# Tuning an antibody against ribosomal protein bS16

The target is small ribosomal subunit protein bS16, from the Parcubacteria group: MLKIRFQRVGRKNQPHFRLVLTESTSSAKKKAKEILGFYDPVKKTSNVDPDRVKYWIDRGAQPSSTAHNFLVTKKVIEAKKIPVHKKAKPKEQVSTHNPQAAQPATPSPTA

The starting binder is an antibody Fv: VH: QVQLQQSRAELARPGASVKMSCKASGYTFDFSYMQWVKQRPGQALEWIGYINTHSGTTKNNQKFKDKATLTADKSSSTAYMQLSSLTSDDSAVYYCARNFFVLDYWGQGTTLTVSS VL: DIVLTQSPAILSVTPGDSVSLSCRASQSVLFVLHWYQQRSHESPRLLITYANELESGIPSRFSGNGSGTDFTLNINSVETEDFGMYFCQQSFQLPYTFGGGTKLEIK

A model of the two together, with the target as the first chain:
Amino acid sequence: MLKIRFQRVGRKNQPHFRLVLTESTSSAKKKAKEILGFYDPVKKTSNVDPDRVKYWIDRGAQPSSTAHNFLVTKKVIEAKKIPVHKKAKPKEQVSTHNPQAAQPATPSPTA
Amino acid sequence: QVQLQQSRAELARPGASVKMSCKASGYTFDFSYMQWVKQRPGQALEWIGYINTHSGTTKNNQKFKDKATLTADKSSSTAYMQLSSLTSDDSAVYYCARNFFVLDYWGQGTTLTVSS
Amino acid sequence: DIVLTQSPAILSVTPGDSVSLSCRASQSVLFVLHWYQQRSHESPRLLITYANELESGIPSRFSGNGSGTDFTLNINSVETEDFGMYFCQQSFQLPYTFGGGTKLEIK
């Protein structure tokens, strides 16, 4: 199965990312099958090939949640963003007392 | 085999317009990009812009915003560039080249001469 | 706009020599820099992608290195067919830009 994900590259104090197509069975550090784009989070600049991204998604490649939301923001794909709070909180948790058992409370108030 | 065949050399007067073509073969023209590059004699290459052959969306170098208009025809696998309000500074070889990040295949170039 | 400055402008060598061509960017382009060869009366030809990846069909005497702002194209044991112009190009951000070129000529 093919995945579309960010891969961190660059120096320790100058992090930057490339958006890549990888095999899900591959090690995370394996060579990418294709480079789809670039992102510099410090300067907030990016360049993405929208046709190749759409091409692979149409053929079953699965973006990570972070890649998916990035692609929606850049209008490369038309879809709803994956909610961050859902990503941050496991559904399966306390069903007892409480607080709001599922306390919206963040389990690890973690932020 | 990938080929980009560009139209013949053009001779034009100042103030006129020309439209040159780049016909692609040997790959799927749809879902690709065609880019255009200018080269004056003995000078460096200048990026003009690209067109997304699927959507028709373009991005132009601001320097060429009012000079070059990029179009594509999926049914004929042909990209076009129209240059308007020609001046002698537009005399150059114009290349089409494919793909978004890297220009992996280039046409043979179309020479434009603008003279009074 | 990101300016790419190539040096030297002209490099005169004898076949068999090894050479290095420099490309310096006015700001970081990460590794998103590509090299092209243009022989007399020909269109450009892709040599190296993403600073150091040799394009299929290009002889192994060509190699590239660098990242950020400083990049080098190396040609080991120049052959007569290698004489011509060499350009670097960035596609990290729009507008895409090219260097001014290095002319590799026979001494």
């Amino acid at each position: 199965m093919l995945k579309i994900r960010f891969q961190r590259v660059g120096r320790k104090n100058q992090p930057h990312f490339r958006l890549v197509l990888t095999e899900s069975t591959s090690s995370a550090k394996k060579k990418a099958k294709e480079i789809l784009g670039f992102y510099d989070p410090v300067k907030k600049t990016s360049n993405v090939d929208p046709d190749r991204v759409k091409y692979w998604i149409d053929r079953g490649a699965q973006p990570s949640s972070t890649a998916h939301n990035f692609l929606v923001t850049k209008k490369v794909i038309e879809a709803k963003k994956i909610p961050v709070h859902k990503k941050a909180k496991p559904k399966e948790q306390v069903s007892t007392h409480n607080p709001q058992a599922a306390q919206p409370a963040t389990p690890s108030p973690t932020a | 085999q990938v080929q980009l065949q560009q139209s013949r050399a053009e001779l034009a007067r100042p103030g006129a317009s020309v439209k040159m073509s780049c016909k692609a073969s040997g790959y799927t023209f749809d879902f690709s990009y065609m880019q255009w590059v200018k080269q004056r004699p003995g000078q460096a290459l200048e990026w003009i812009g690209y067109i997304n052959t699927h959507s028709g969306t373009t991005k132009n170098n601001q320097k060429f915003k009012d000079k070059a208009t990029l179009t594509a025809d999926k049914s004929s696998s042909t990209a076009y560039m129209q240059l308007s309000s020609l001046t002698s500074d537009d005399s150059a070889v114009y290349y089409c080249a494919r793909n978004f990040f890297v220009l992996d295949y280039w046409g043979q170039g179309t020479t434009l001469t603008v003279s009074s | 706009d990101i300016v790419l400055t190539q040096s030297p402008a002209i490099l005169s060598v004898t076949p068999g020599d090894s050479v290095s061509l420099s490309c310096r960017a006015s700001q970081s382009v990460l590794f998103v820099l590509h090299w092209y060869q243009q022989r007399s009366h020909e269109s450009p030809r892709l040599l190296i992608t993403y600073a150091n990846e040799l394009e299929s069909g290009i002889p192994s005497r060509f190699s590239g290195n660098g990242s950020g702002t400083d990049f080098t194209l190396n040609i080991n044991s120049v052959e007569t067919e290698d004489f011509g112009m060499y350009f670097c190009q960035q596609s990290f951000q729009l507008p895409y830009t090219f260097g001014g070129g290095t002319k590799l000529e026979i001494k």

H: and L: mark heavy and light chain residues, numbered sequentially along each chain; unprefixed residues are the target's. The site centres on strands carrying Ile35 to Phe38 and Asn47 to Asp49, flanked by Arg18 and helical Asp51. Structures are computed, and every verdict on binding comes from a prediction of the interface, not an experiment.

## The CDR3 loops and central strands

Problem: What follows from isoleucine in place of H:Phe101 and leucine in place of L:Phe92?

Solution: The modelled interface deteriorates. H:Phe101 lies across Leu36 to Phe38 and Asn47 to Asp49, while L:Phe92 grazes Thr45. The variant cannot be placed reliably, so losing broad aromatic cover is only a possible cause.

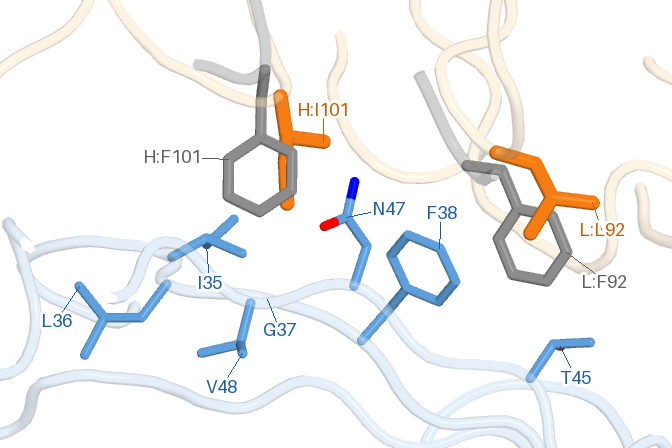
Isoleucine at H:101 and leucine at L:92 near Phe38 and Asn47, with old side chains gray, new ones orange and target residues blue. Each close-up shows one of several predicted models, with close polar atoms joined by dashes; some don't hold up in repeat predictions, and the text doesn't count them.

Problem: How about glycine in place of H:His54, leucine in place of L:Phe92 and tryptophan in place of L:Tyr96?

Solution: The trio is expected to hurt. Tryptophan lacks the hydroxyl of L:Tyr96, which hydrogen-bonds to Asn47, but no dependable pose emerges to test that explanation.

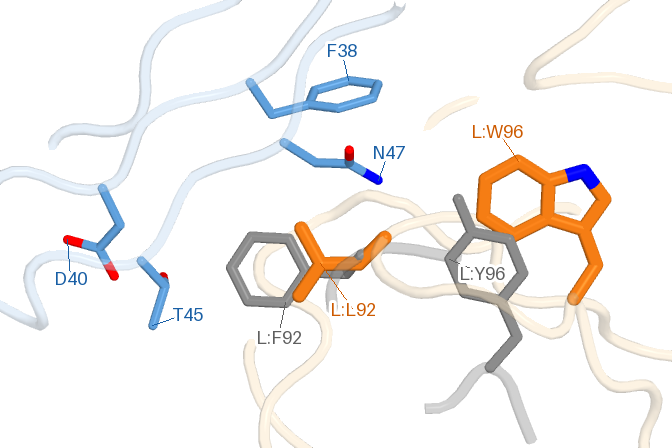
Leucine at L:92 and tryptophan at L:96, with Phe38, Thr45 and Asn47.

Problem: What does tyrosine in place of L:Leu94 do alone?

Solution: It is expected to enhance affinity and joins the running best. Leucine makes no lasting contact, whereas tyrosine hydrogen-bonds to Asn47, and L:Phe92 settles against Thr45 and Ser46. A longer side chain with a polar tip seems to suit Asn47's amide, although L:Phe31 loses its packing on Arg18.

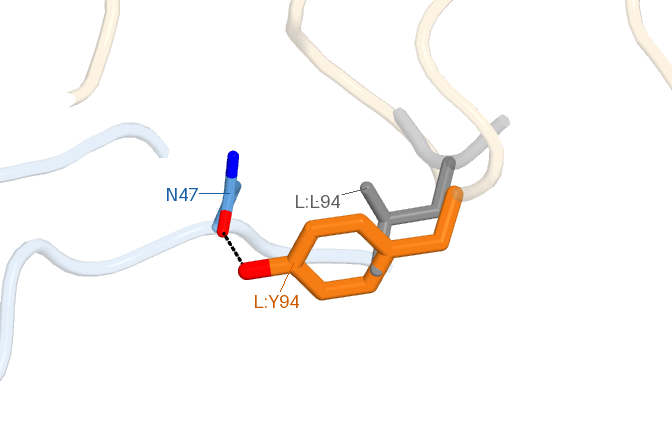
Tyrosine at L:94 beside Asn47.

Problem: Do tyrosine in place of H:Phe31, tryptophan in place of H:Phe101 and leucine in place of L:Phe31 matter?

Solution: The modelled interface improves, and all three carry forward. H:Trp101 meets the same residues as phenylalanine, perhaps covering them more fully, and L:Tyr94 now packs against Asn47. Both position 31 residues only brush the target. No edit can be credited alone.

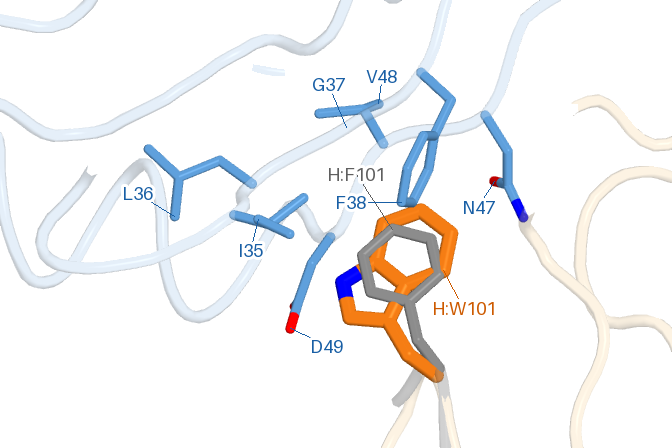
Tryptophan at H:101 with Ile35 to Phe38 and Asn47 to Asp49.

Problem: What about leucine in place of H:Phe100 and arginine in place of L:Leu54?

Solution: The pair is expected to help and is kept. H:Leu100 retains Asp49 but gives up Val48 and Pro50; L:Arg54 makes no stable contact. Elsewhere, L:Glu53 forms a salt bridge with Arg18, L:Leu31 meets Val9, and H:Tyr31 gains a backbone hydrogen bond with Arg52. These gains may outweigh the losses, which include L:Tyr96's bond to Asn47.

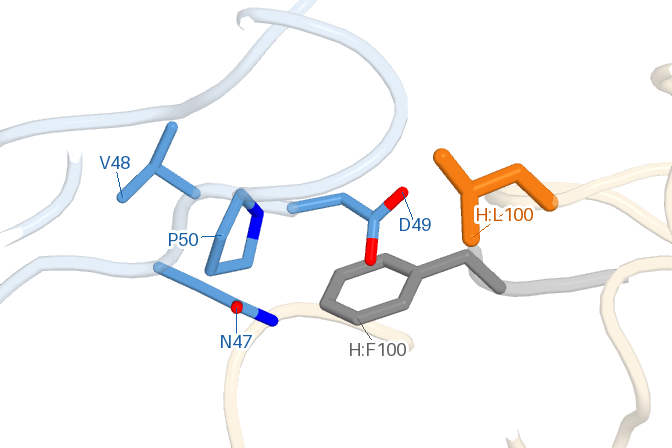
Leucine at H:100 with Val48, Asp49 and Pro50.

## The CDR1 loops and their neighbours

Problem: What happens with alanine in place of H:Ser32, glutamine in place of H:Thr53 and proline in place of H:His54?

Solution: The modelled interface deteriorates sharply. None of these positions holds the target before or after, so contacts explain little, though H:Tyr33 loses its packing on Asp49. Proline might distort CDR-H2.

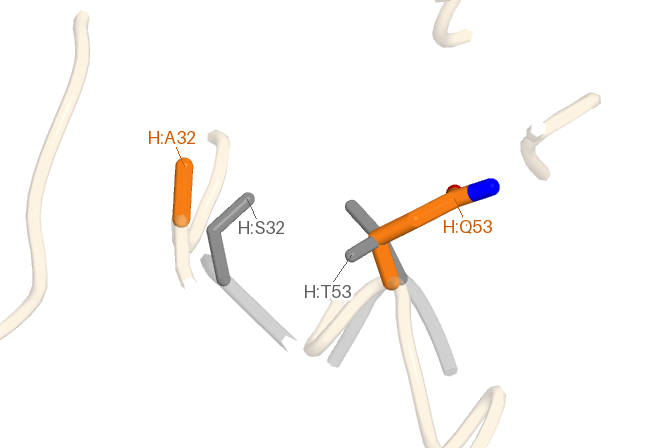
Alanine at H:32 and glutamine at H:53, with no target residue close enough to draw.

Problem: How does the binder take phenylalanine in place of H:Trp101, isoleucine in place of L:Leu31 and serine in place of L:Phe92?

Solution: These edits are expected to reduce affinity greatly. In the running best, H:Trp101 hydrogen-bonds to Ile35's backbone, and L:Phe92 covers Phe38, Thr45 and Ser46. Phenylalanine lacks the indole NH and serine lacks a ring, plausible costs that the variant's uncertain pose cannot confirm.

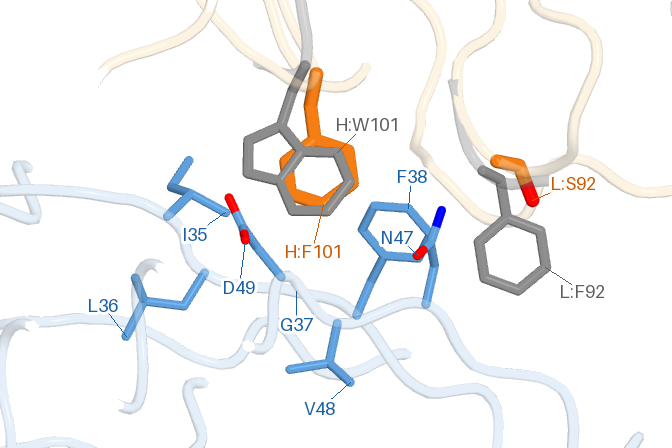
Phenylalanine at H:101 and serine at L:92, with Ile35, Phe38 and Asn47.

Problem: And phenylalanine in place of H:Tyr31, H:Trp101 and L:Leu31, plus glycine in place of H:Leu100?

Solution: The set is expected to hurt badly. H:Phe101 loses the Ile35 bond and the packing on Asn47 and Val48, while glycine lets go of Asp49. H:Phe31 keeps tyrosine's contacts. L:Phe31 adds His16, Arg18 and Phe38, apparently too little to offset a thinner CDR-H3.

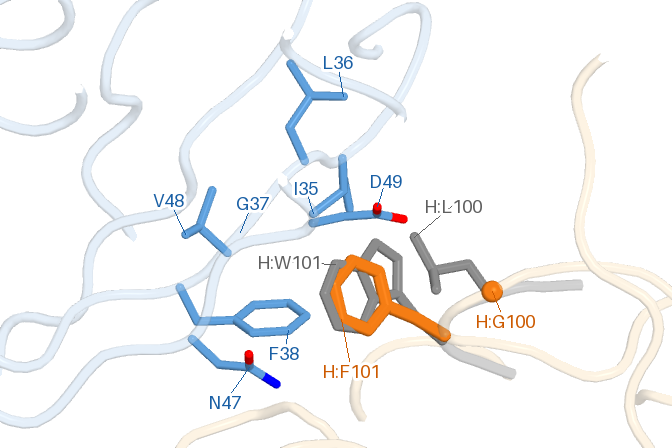
Phenylalanine at H:101 and glycine at H:100, with Ile35, Asn47 and Asp49.

Problem: What is the effect of arginine in place of L:Leu31?

Solution: This single edit is expected to reduce affinity severely. Leucine rests against Val9; arginine merely skims Val9 and His16. It probably trades useful nonpolar packing for a positive charge uncomfortably near Arg18.

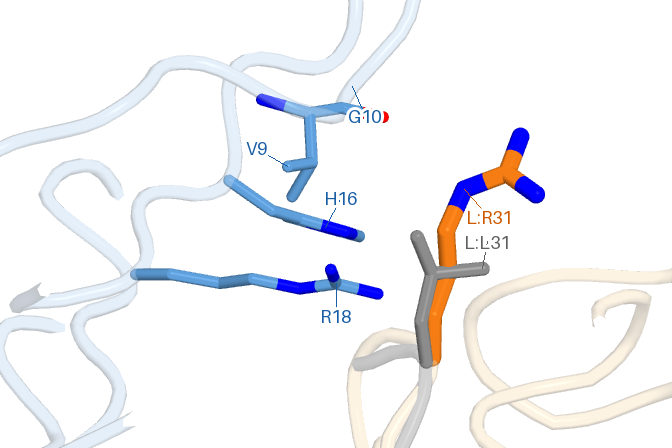
Arginine at L:31 with Val9, His16 and Arg18.

Problem: Where do leucine in place of H:Tyr31 and isoleucine in place of L:Ser91 lead?

Solution: The modelled interface deteriorates markedly. H:Leu31 preserves contacts with Arg52 and Tyr55, and L:Ile91 keeps the backbone bond to Asn47 while adding Phe38. However, L:Tyr94 slips off Asn47. Crowding by branched isoleucine is conceivable, but the contacts hardly explain so large a drop.

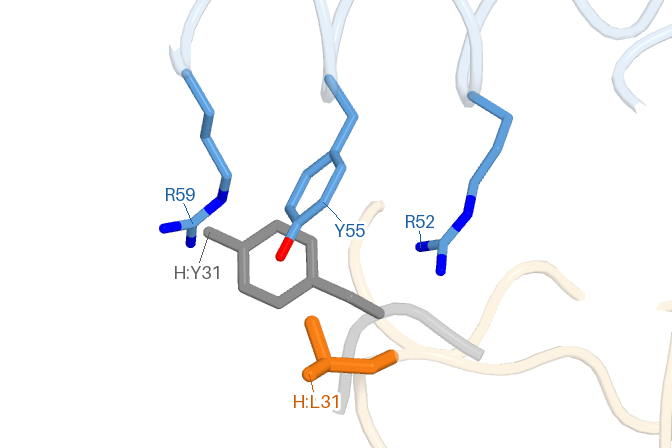
Leucine at H:31 with Arg52, Tyr55 and Arg59.

Problem: What comes of tryptophan in place of H:Leu100, asparagine in place of L:Ser28, alanine in place of L:Ser91 and phenylalanine in place of L:Tyr94?

Solution: Together they are expected to hurt considerably. No trustworthy pose results. Extra bulk beside Asp49, or hydroxyls removed near Asn47, could contribute.

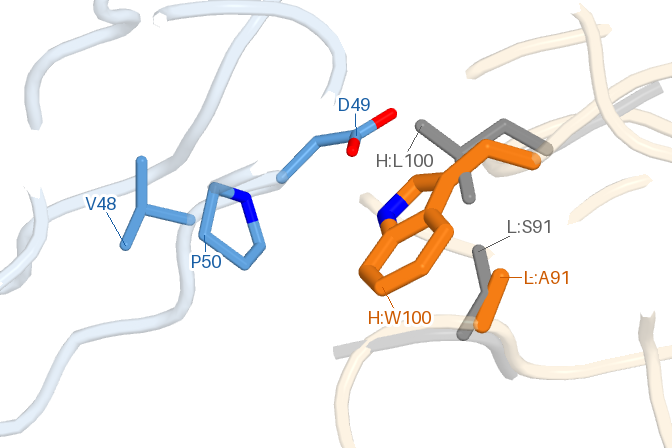
Tryptophan at H:100 and alanine at L:91, with Val48, Asp49 and Pro50.

## Along the stretch from Asn47 to Tyr55

Problem: How do arginine in place of H:Tyr31 and phenylalanine in place of H:Tyr50 fare?

Solution: They are expected to reduce affinity. H:Arg31 hydrogen-bonds to Tyr55 but loses the packing there and the backbone bond with Arg52, whose like charge may repel it. H:Phe50 loses tyrosine's faint contact with Asp49.

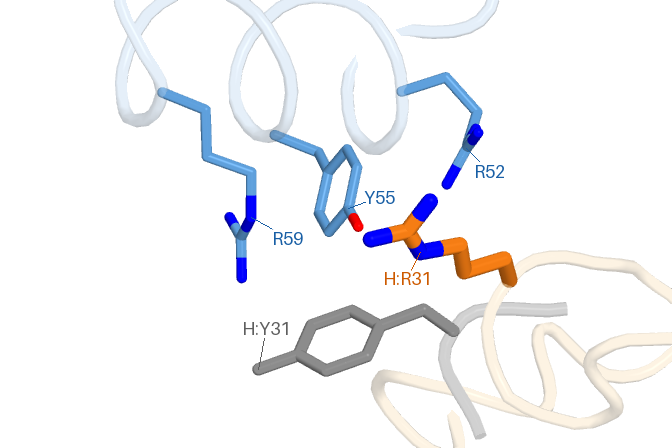
Arginine at H:31 with Arg52, Tyr55 and Arg59.

Problem: What about aspartate in place of H:Met34, arginine in place of H:Tyr50, glutamine in place of H:Thr53 and threonine in place of H:Val102?

Solution: The modelled interface improves, and all four enter the running best. Where tyrosine only grazes Asp49, H:Arg50 forms a salt bridge, an attractive explanation, though not tested alone. The other three make no lasting target contact. H:Thr57 gains a hydrogen bond to Asp51, and H:Tyr31 and H:Tyr33 pack against Arg52, although H:Tyr31's backbone bond goes.

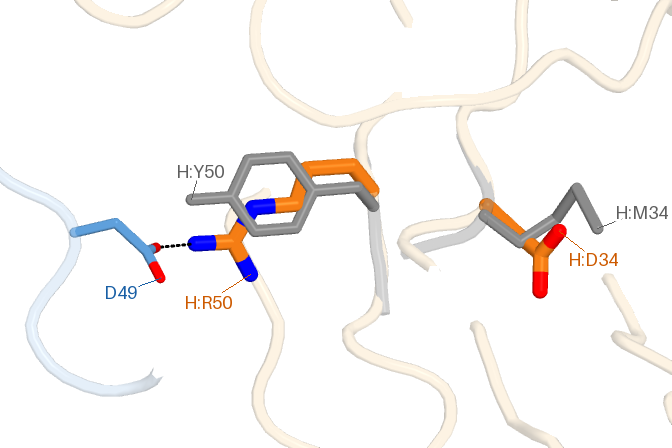
Arginine at H:50 and aspartate at H:34, with Asp49.

Problem: What does tyrosine in place of L:Gln93 do?

Solution: Predicted affinity is essentially unchanged, so glutamine stays. Both brush Asn47, and tyrosine also skims Thr45, suggesting a position too peripheral to reward a ring.

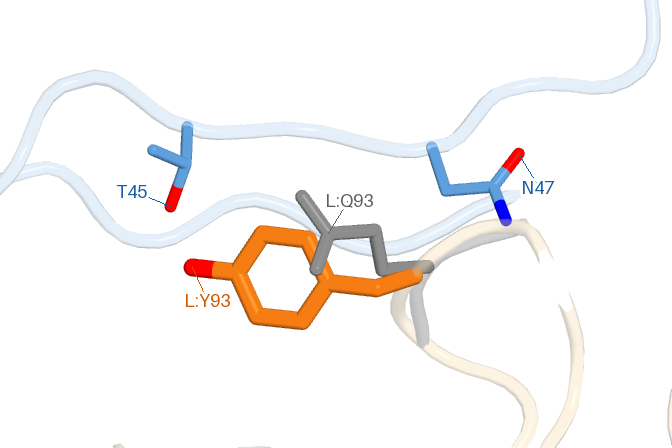
Tyrosine at L:93 with Thr45 and Asn47.

Problem: What follows from threonine in place of H:Asp30, phenylalanine in place of H:Leu100 and valine in place of H:Thr102?

Solution: The combination is expected to hurt. H:Phe100 regains Val48 and Pro50, while the other two positions stay out of contact. But the H:Arg50 salt bridge disappears, as does both tyrosines' packing on Arg52. The larger ring may shift the heavy chain away from those partners.

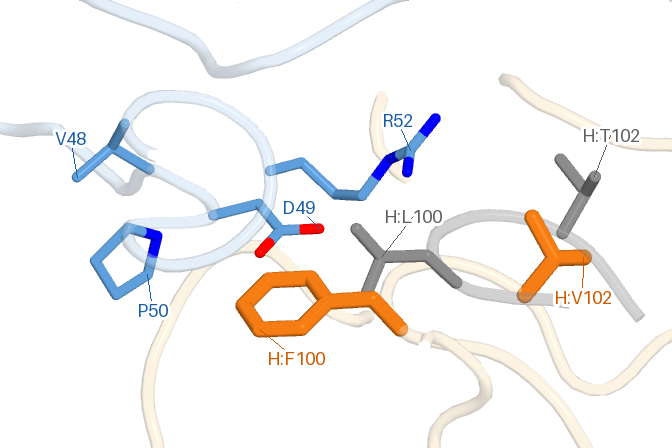
Phenylalanine at H:100 and valine at H:102, with Val48, Asp49, Pro50 and Arg52.

## What bS16 wants from a binder

The overall best is the variant that introduces H:Arg50, with a confidently modelled interface predicted to be far better than the starting one: VH: QVQLQQSRAELARPGASVKMSCKASGYTFDYSYDQWVKQRPGQALEWIGRINQHSGTTKNNQKFKDKATLTADKSSSTAYMQLSSLTSDDSAVYYCARNLWTLDYWGQGTTLTVSS VL: DIVLTQSPAILSVTPGDSVSLSCRASQSVLLVLHWYQQRSHESPRLLITYANERESGIPSRFSGNGSGTDFTLNINSVETEDFGMYFCQQSFQYPYTFGGGTKLEIK

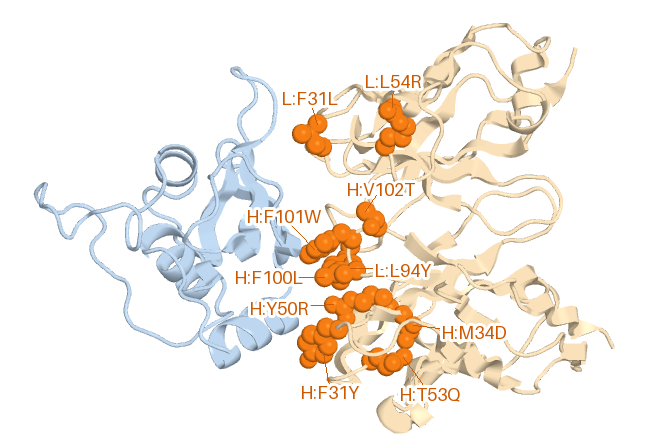
The final complex, with the target pale blue, the binder pale orange and side chains that differ from the start as orange spheres.

The predictions favor an aromatic centre: H:Trp101 spanning the strands and bonding to Ile35's backbone, with L:Phe92 and L:Tyr50 against Phe38. Asn47 takes backbone hydrogen bonds from L:Ser91 and L:Phe92. Tyrosine is preferred to leucine at L:94, although its own Asn47 contact does not persist in the final model.

Around that centre, they favor complementary charges, H:Arg50 at Asp49 and L:Glu53 at Arg18, with H:Asn52, H:Ser55 and H:Thr57 hydrogen-bonding to Asp51. Tyrosines at H:31 and H:33 suit Arg52, and leucines at H:100 and L:31 suit Asp49 and Val9.

The clearest thing to avoid is arginine at L:31. With less certainty, since these edits come in groups, the predictions disfavor arginine at H:31, shrinking H:101 or L:92, replacing L:Ser91, and glycine or a bulky ring at H:100.